# Side-chain changes in a minibinder against rubrerythrin

The target is rubrerythrin from Geothermobacter hydrogeniphilus, possibly a single domain of it. The site is a helical surface that mixes hydrophobic and charged side chains.

Target sequence: MKTLTSEDIILQMVQMELQAMHFYQHAAGCLQDEDARFHFELLADEELEHARSFHALLPSPEAVSFEEMEQAPPQPCDEVDCAALAGFNQLQALEMALRLERKVEQDLRRRCETINDAQARAVLEKNIYSTEGHALLIAEDLERLRSSGTGS

Starting binder, 73 residues: MRIEEAIDDVIEKAKDPDLEFAKEYLKLALKIYEKAKNFKSRLESAEEGVKKAMMRFLGLSEEEAEEIMEKLR

Backbone model:
């Protein structure tokens, strides 16, 4: 495997959080439940804040436009394609959100194992805890809506 | 009351030694509460969310959580 620089790792974290932000912006449209939609809109703002906090760790943040990264299309990968959301019902959107948050948390914890800079570790840990909170919020919405939908 | 002041007040009364996750979850609950002020049917649930976060993750009693919640209203 090619060795990644610390700048490459930071940019990967920024991009991962921006992909999550774009997911929430598009997935909110899948939700009929007002409370769940309210949460998705708030979580999009949360992911944008995470991305900004990682971007600020760059050696020269002014040399890499955050606004251009924010406006760029999400990178193709194993993540959910926003076009696929057009076919999702609200439970599918919540299930995907939960999987996304757990995947992001796992990735951040793995990266935290190799990063020694104290400032970078503090940002990572804060965002890891925030991501755990996101998953809990989504899991509660999912449980509530599954219970309502079954009727039994 | 500002979110940062509310967090500081809760932390002063907290009895749980692991405060870092609790701070982040309390921030999330408070952001939901602030946005819920414009969404009347959601407000009671958001208030319960803040109180539950204080009790579950910070070890506060229901009386202590309600006392703090009164300051936020």
């Amino acid at each position: 495997m090619k060795t990644l620089t610390s700048e490459d790792i930071i940019l990967q974290m920024v991009q991962m959080e921006l992909q999550a932000m774009h997911f929430y912006q598009h997935a909110a449209g899948c939700l009929q439940d007002e409370d769940a939609r309210f949460h998705f809109e708030l979580l999009a703002d949360e992911e944008l804040e995470h991305a900004r906090s990682f971007h600020a760790l760059l050696p020269s943040p002014e040399a890499v436009s955050f606004e251009e990264m924010e406006q760029a299309p999400p990178q193709p990968c194993d993540e959910v394609d926003c076009a696929a959301l057009a076919g999702f019902n609200q439970l599918q959107a919540l299930e995907m959100a939960l999987r996304l948050e757990r995947k992001v948390e796992q990735d951040l914890r793995r990266r935290c194992e190799t990063i020694n800079d104290a400032q970078a570790r503090a940002v990572l840990e804060k965002n890891i805890y925030s991501t755990e909170g996101h998953a809990l919020l989504i899991a509660e919405d999912l449980e509530r809506l599954r219970s309502s939908g079954t009727g039994s | 009351m500002r979110i940062e002041e509310a967090i500081d007040d809760v932390i002063e009364k907290a009895k749980d030694p692991d405060l870092e996750f609790a701070k982040e979850y309390l921030k999330l609950a408070l952001k939901i509460y602030e946005k819920a002020k414009n969404f009347k049917s959601r407000l009671e649930s958001a208030e319960e969310g803040v109180k539950k976060a204080m009790m579950r993750f910070l070890g506060l009693s229901e009386e202590e959580a309600e006392e703090i919640m009164e300051k936020l209203r």

All structures and binding effects here are computed estimates, untested by experiment. Each design is compared with the parent sequence, the best so far, which carries forward unless replaced. Residues belong to the binder unless marked as the target's.

## The face of helix 2

Problem 1. Phe21 lies against target Tyr129, Glu132 and Gly133, Tyr25 against target Gly133 and Leu136, and Lys27 near target Lys126. What does F21L/Y25N/K27V do?

Solution. It is computed to be strongly unfavorable, with no reliable placement of the binder. Losing both rings probably outweighs any relief of lysine–lysine repulsion.

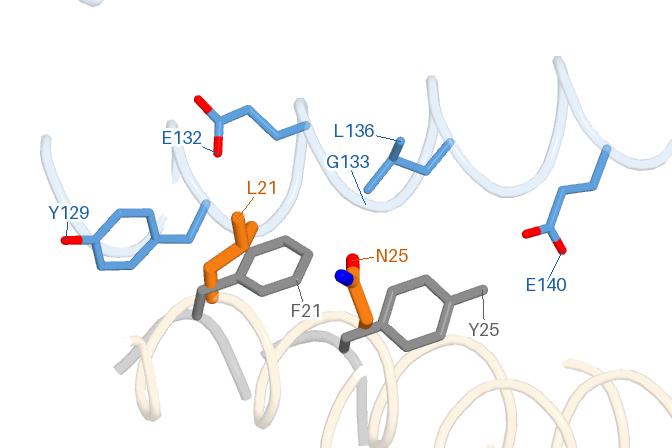
F21L and Y25N near target Tyr129, Gly133 and Leu136, with old side chains gray, new ones orange and target residues blue. These views use one predicted model apiece and draw its polar contacts as dashes; the text counts only contacts that most of the models share.

Problem 2. Beyond those rings, Ile32 touches target His39, Leu42 and Leu137. How does F21L/Y25F/I32L fare?

Solution. It is expected to hurt. Phe25 keeps tyrosine's partners and Leu32 adds target Phe38, but Leu21 trades target Tyr129 and Gly133 for Leu136. Staying hydrophobic seems insufficient, though no single change can be blamed.

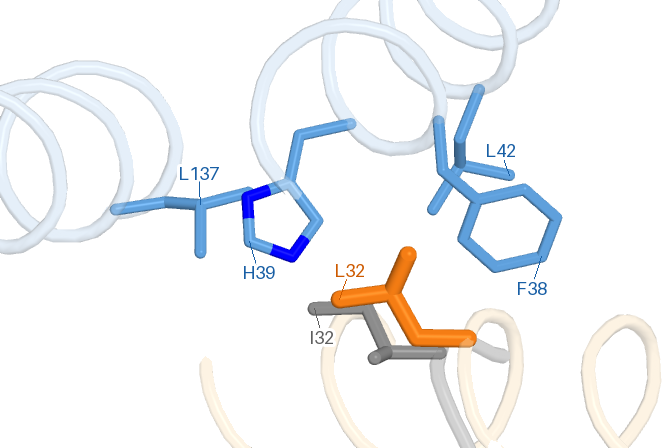
I32L among target Phe38, His39, Leu42 and Leu137.

## Helix 3 and the acidic edge

Problem 3. Arg42 forms a salt bridge with target Asp35. What follows from R42L?

Solution. The change is computed to be unfavorable, and the binding geometry becomes uncertain. Leucine cannot pair with a carboxylate, and this parent may have nothing to compensate.

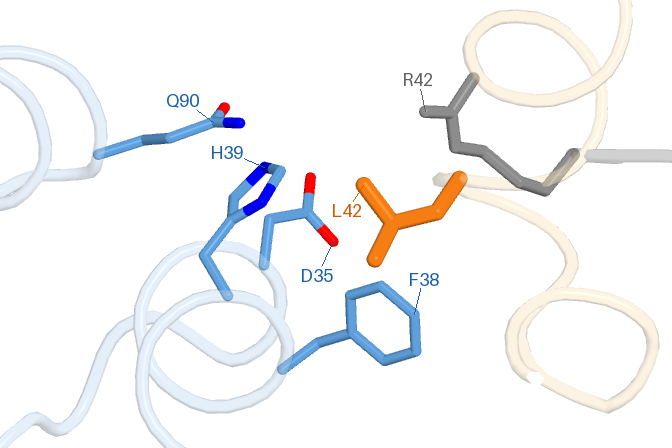
R42L near target Asp35, Phe38 and His39.

Problem 4. Ser45, on helix 3, has no steady target contact. What about S45R?

Solution. It is expected to hurt. Arg45 bridges to target Asp35 while Arg42 stops resting against that residue, so the arginines may compete.

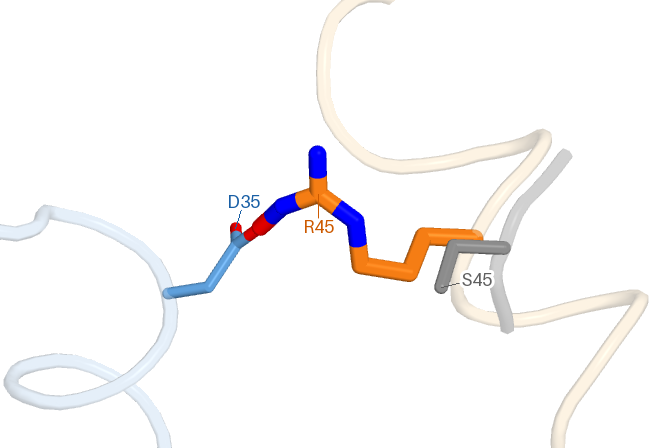
S45R beside target Asp35.

## Around target Tyr129

Problem 5. Phe21 and Glu24 both touch target Tyr129, and Arg42 pairs with target Asp35. How does F21M/E24N/R42K compare?

Solution. It is expected to hurt greatly, leaving no dependable complex. Lysine retains the charge, but flexible methionine and shorter asparagine may cover the tyrosine poorly.

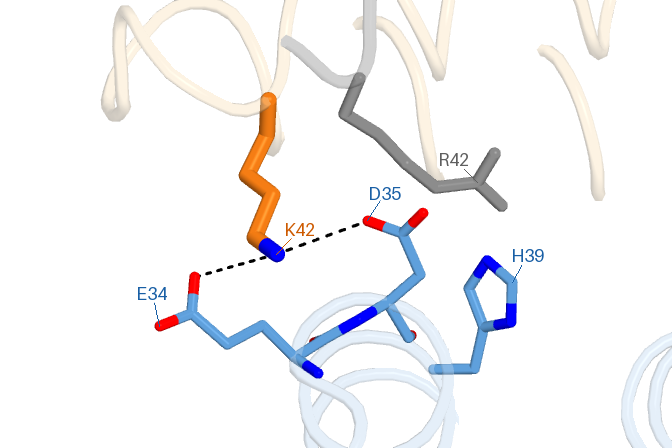
R42K near target Glu34, Asp35 and His39.

Problem 6. Phe21 borders target Glu132, Glu24 touches target Lys126, and Lys31 bridges to target Glu46 and Glu49. What does F21E/E24W/K31F do?

Solution. It is computed to be highly unfavorable, and the binder finds no clear position. Plausibly, Glu21 repels target Glu132, while Phe31 leaves the acidic pair without a countercharge.

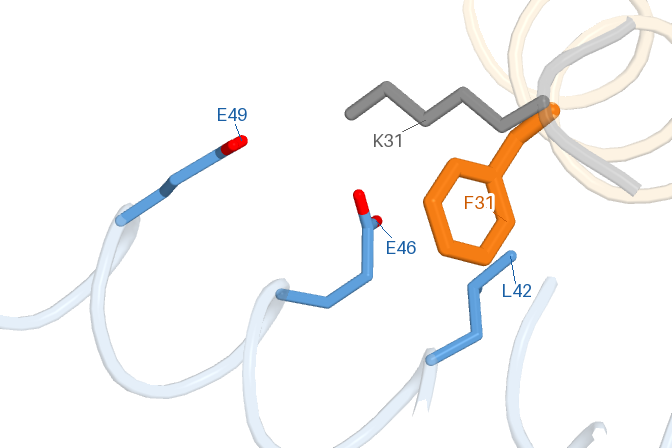
K31F, laid onto the earlier pose, near target Leu42, Glu46 and Glu49.

Problem 7. With Phe21, Glu24 and Lys31 making those same contacts, what comes of F21H/E24D/K31Y?

Solution. Again the design is expected to hurt badly, and its docking is unresolved. Histidine is more polar, aspartate shorter and tyrosine uncharged; any could contribute.

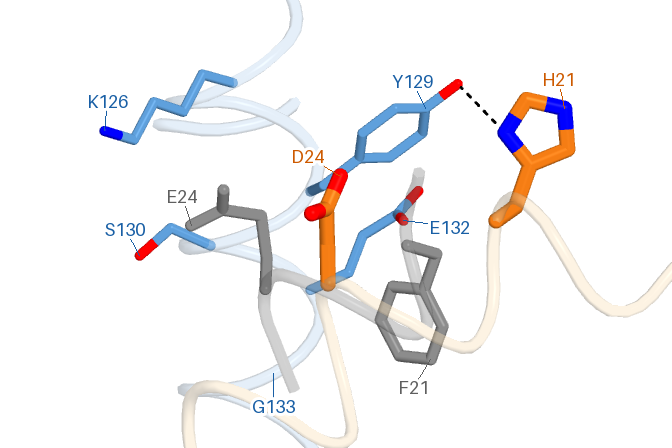
F21H and E24D near target Lys126, Tyr129 and Glu132.

Problem 8. Phe21 and Tyr25 cover target Gly133, while neighboring Ala22 has no steady partner. How does F21L/A22V/Y25Q fare?

Solution. It is computed to be very unfavorable, with no trustworthy arrangement. Glycine exposes a flat patch of helix, which rings probably cover better than these replacements.

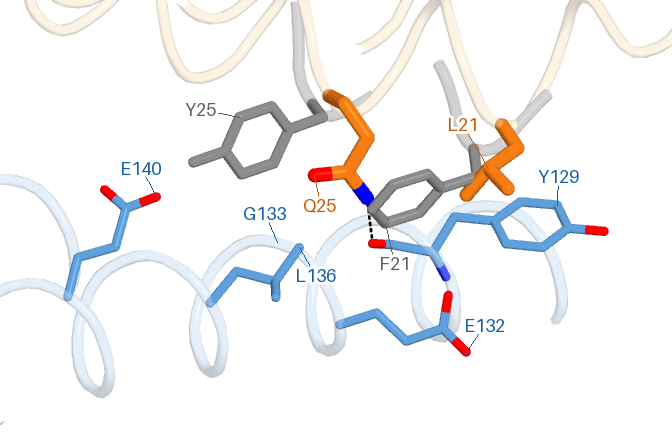
Y25Q and F21L near target Tyr129, Gly133 and Leu136.

## The periphery

Problem 9. Ala6, on helix 1, makes no steady target contact. What does A6L do?

Solution. It is computed to be favorable and becomes the parent sequence. Leu6 has no target partner either, and Leu28 loses target Leu137, so contacts do not explain the gain. Better packing within the binder is one possibility.

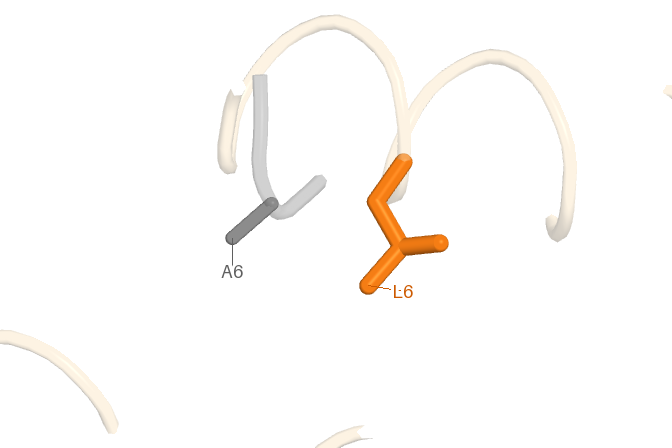
A6L, with the old binder laid onto the new pose and no target residue close enough to draw.

Problem 10. Ser45 still lacks a steady partner. How does S45R fare in this parent?

Solution. It is expected to hurt substantially. Arg45 again bridges to target Asp35, but also approaches target Arg144. Repulsion may add to crowding around the aspartate.

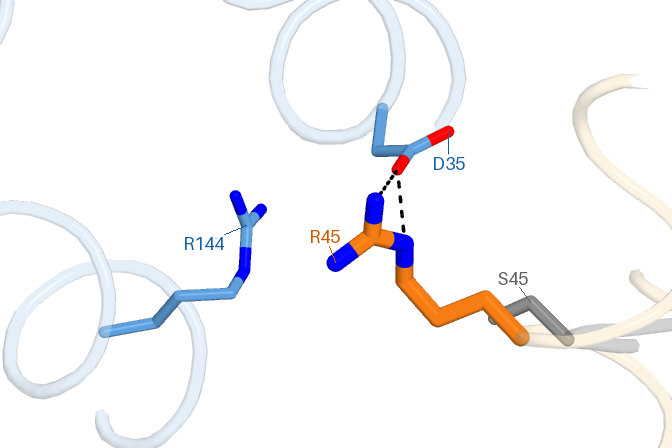
S45R with target Asp35 and Arg144.

## The central patch

Problem 11. Tyr25 rests against target Gly133 and Leu136. What is the effect of Y25F?

Solution. The change is computed to be strongly unfavorable. The ring exchanges target Leu136 for Leu137, and Lys52 loses its salt bridge to target Glu140. The hydroxyl may help position the ring, although this parent shows no steady hydrogen bond from it to the target.

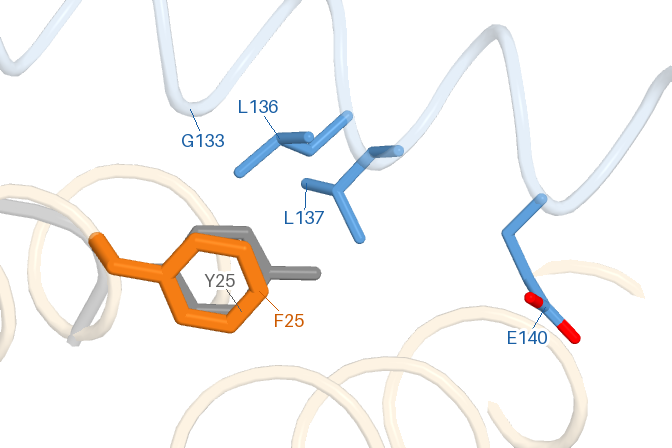
Y25F near target Gly133, Leu136, Leu137 and Glu140.

Problem 12. Tyr25 covers target Gly133, Lys31 pairs with target Glu46, and Ile32 touches target Leu42 and Leu137. What about Y25R/K31R/I32Q?

Solution. It is expected to hurt severely, and no credible complex emerges. Arg31 preserves the charge, but the other changes put polar groups against a largely nonpolar surface, a likely cost.

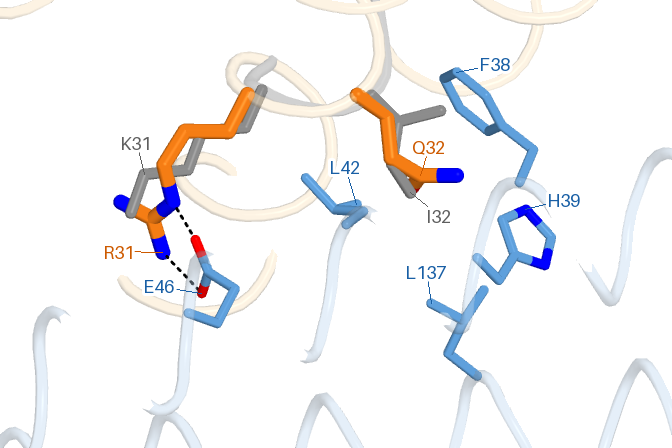
I32Q and K31R near target Leu42, Glu46 and Leu137.

Problem 13. Ile32 contacts those target leucines. What does I32T do alone?

Solution. It is computed to be very unfavorable, leaving the binder's position in doubt. Threonine is also β-branched, but probably too small and polar here.

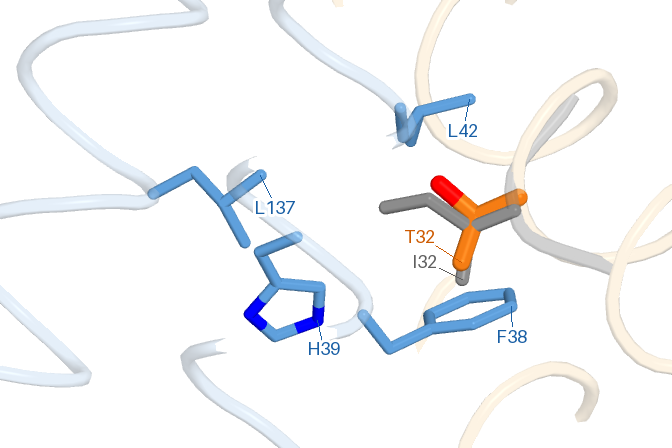
I32T among target Phe38, His39, Leu42 and Leu137.

Problem 14. Glu20 and Phe21 touch target Tyr129, and Leu28 touches target Glu46 and Gly133. How does E20R/F21M/L28Y compare?

Solution. It is expected to hurt greatly, with no settled binding mode. Tyrosine may overfill the space at 28, though the charge reversal and lost ring could also matter.

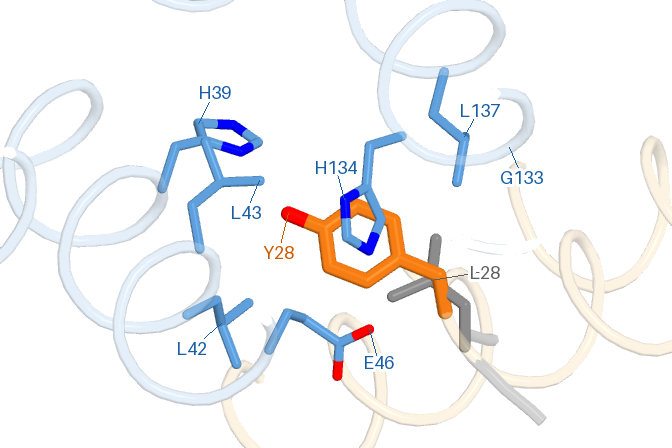
L28Y near target Glu46, Gly133, His134 and Leu137.

Problem 15. Tyr25 spans target Gly133 and Leu136. What comes of Y25N alone?

Solution. The change is computed to be highly unfavorable. Asn25 only grazes target Tyr129, Gly133 and Leu136, suggesting that polarity cannot replace the ring's reach.

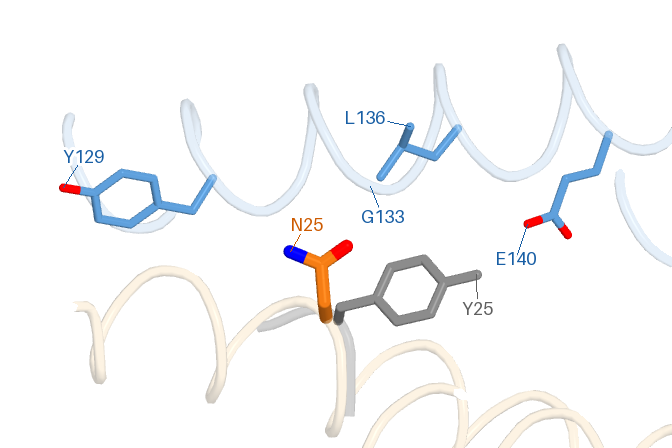
Y25N near target Tyr129, Gly133 and Leu136.

## Across helices 2 and 3

Problem 16. Glu24 touches target Lys126 and Tyr129, Ile32 the target leucines, and loop residue Phe39 target Phe38. What does E24A/I32V/F39M do?

Solution. It is expected to hurt considerably. Ala24 loses target Lys126, Val32 shifts from target Leu137 toward Phe38 and His39, and Met39 keeps its partner. Reduced bulk may outweigh a new hydrogen bond from Tyr25 to target Glu140.

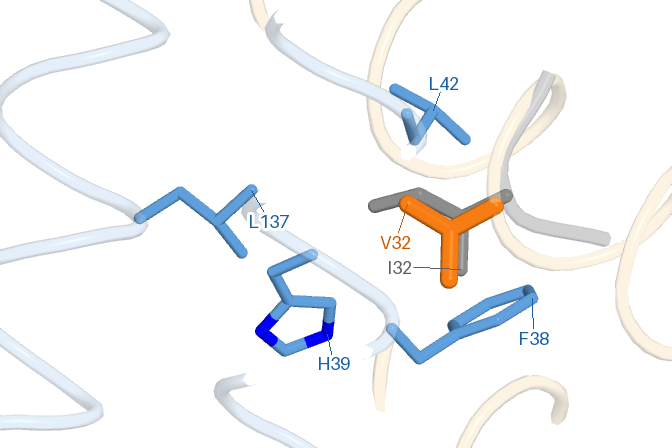
I32V among target Phe38, His39, Leu42 and Leu137.

Problem 17. Asp9 on helix 1 and Ala29 on helix 2 lack steady partners. Arg42 bridges to target Glu34 and Asp35 and touches target Phe38. How does D9N/A29R/R42L fare?

Solution. It is computed to be strongly favorable and becomes the parent sequence. Arg29 bridges to target Glu140, which also gains a hydrogen bond from Tyr25 but loses Lys52. Tyr25 and Leu28 reach target Leu137, Leu42 lies against target Glu34, Asp35 and Phe38, and Asn9 makes no steady contact. R42L alone was unfavorable in the starting binder, so context seems to matter. Arg29 may compensate, but no design isolates it.

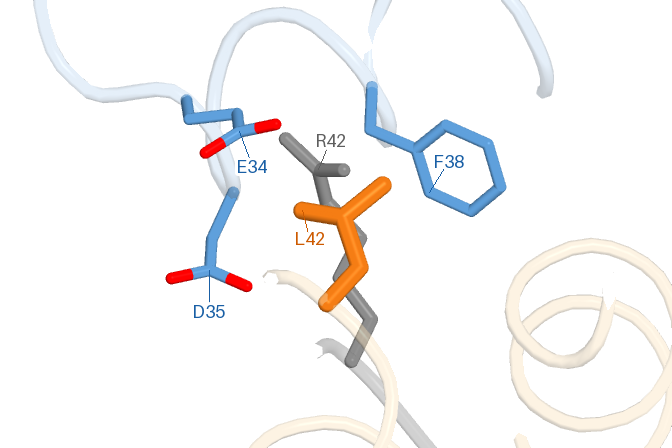
R42L beside target Glu34, Asp35 and Phe38.

Problem 18. Glu24 touches target Lys126, Tyr129 and Ser130, Leu28 target Glu46, His134 and Leu137, and binder Leu42 the acidic edge. What about E24I/L28M/L42K?

Solution. It is expected to hurt greatly. Ile24 keeps the same neighbors and Lys42 bridges to target Glu34, but Met28 loses target Glu46 and His134, and Tyr25 loses its hydrogen bond. A disturbed central fit probably outweighs the added salt bridge.

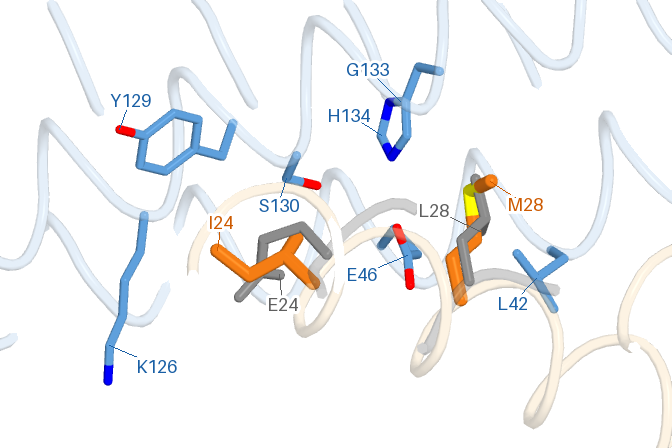
L28M and E24I near target Glu46, Lys126, Tyr129 and His134.

Problem 19. Ile32 nestles among target Phe38, His39, Leu42 and Leu137. What does I32F do?

Solution. It is computed to be unfavorable. Phe32 loses target Phe38 and Leu137, and Lys31 parts from target Glu49. The rigid ring seems the wrong shape for this hollow.

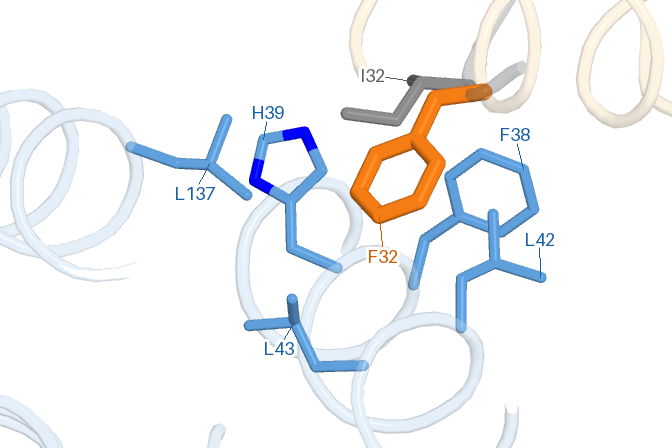
I32F among target Phe38, His39, Leu42 and Leu137.

## What this target wants

The best design carries A6L/D9N/A29R/R42L. It is expected to bind much better than the start, and its interface is confidently modeled.

Final binder: MRIEELIDNVIEKAKDPDLEFAKEYLKLRLKIYEKAKNFKSLLESAEEGVKKAMMRFLGLSEEEAEEIMEKLR

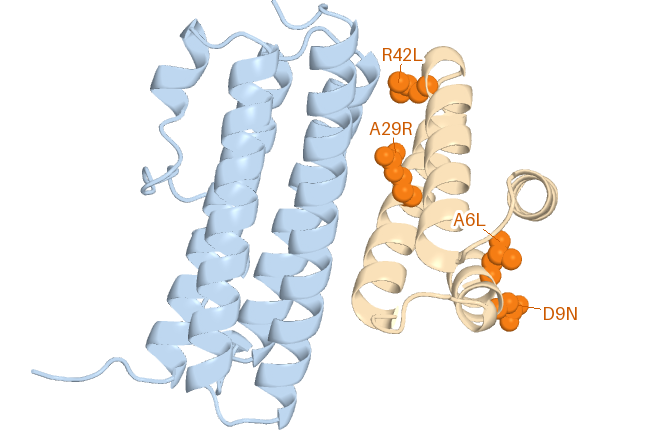
The final complex, target pale blue and binder pale orange, with side chains that differ from the start as orange spheres.

The predictions favor an interface carried by helix 2, with tyrosine at 25 over target Gly133 and Leu136, and isoleucine at 32 between target Leu42 and Leu137. They also support Phe21, Glu24 and Leu28, although these are changed only in combinations.

Around this center, they favor positive side chains facing acids: Lys31 toward target Glu46 and Glu49, and Arg29 toward target Glu140. Leucine at 42 suits the edge by target Phe38 in the company of Asn9, Arg29 and Leu6, and leucine at 6 is expected to help without touching the target.

They disfavor losing the ring or hydroxyl at 25, a polar or aromatic residue at 32, and arginine at 45, whose added salt bridge brings no predicted gain.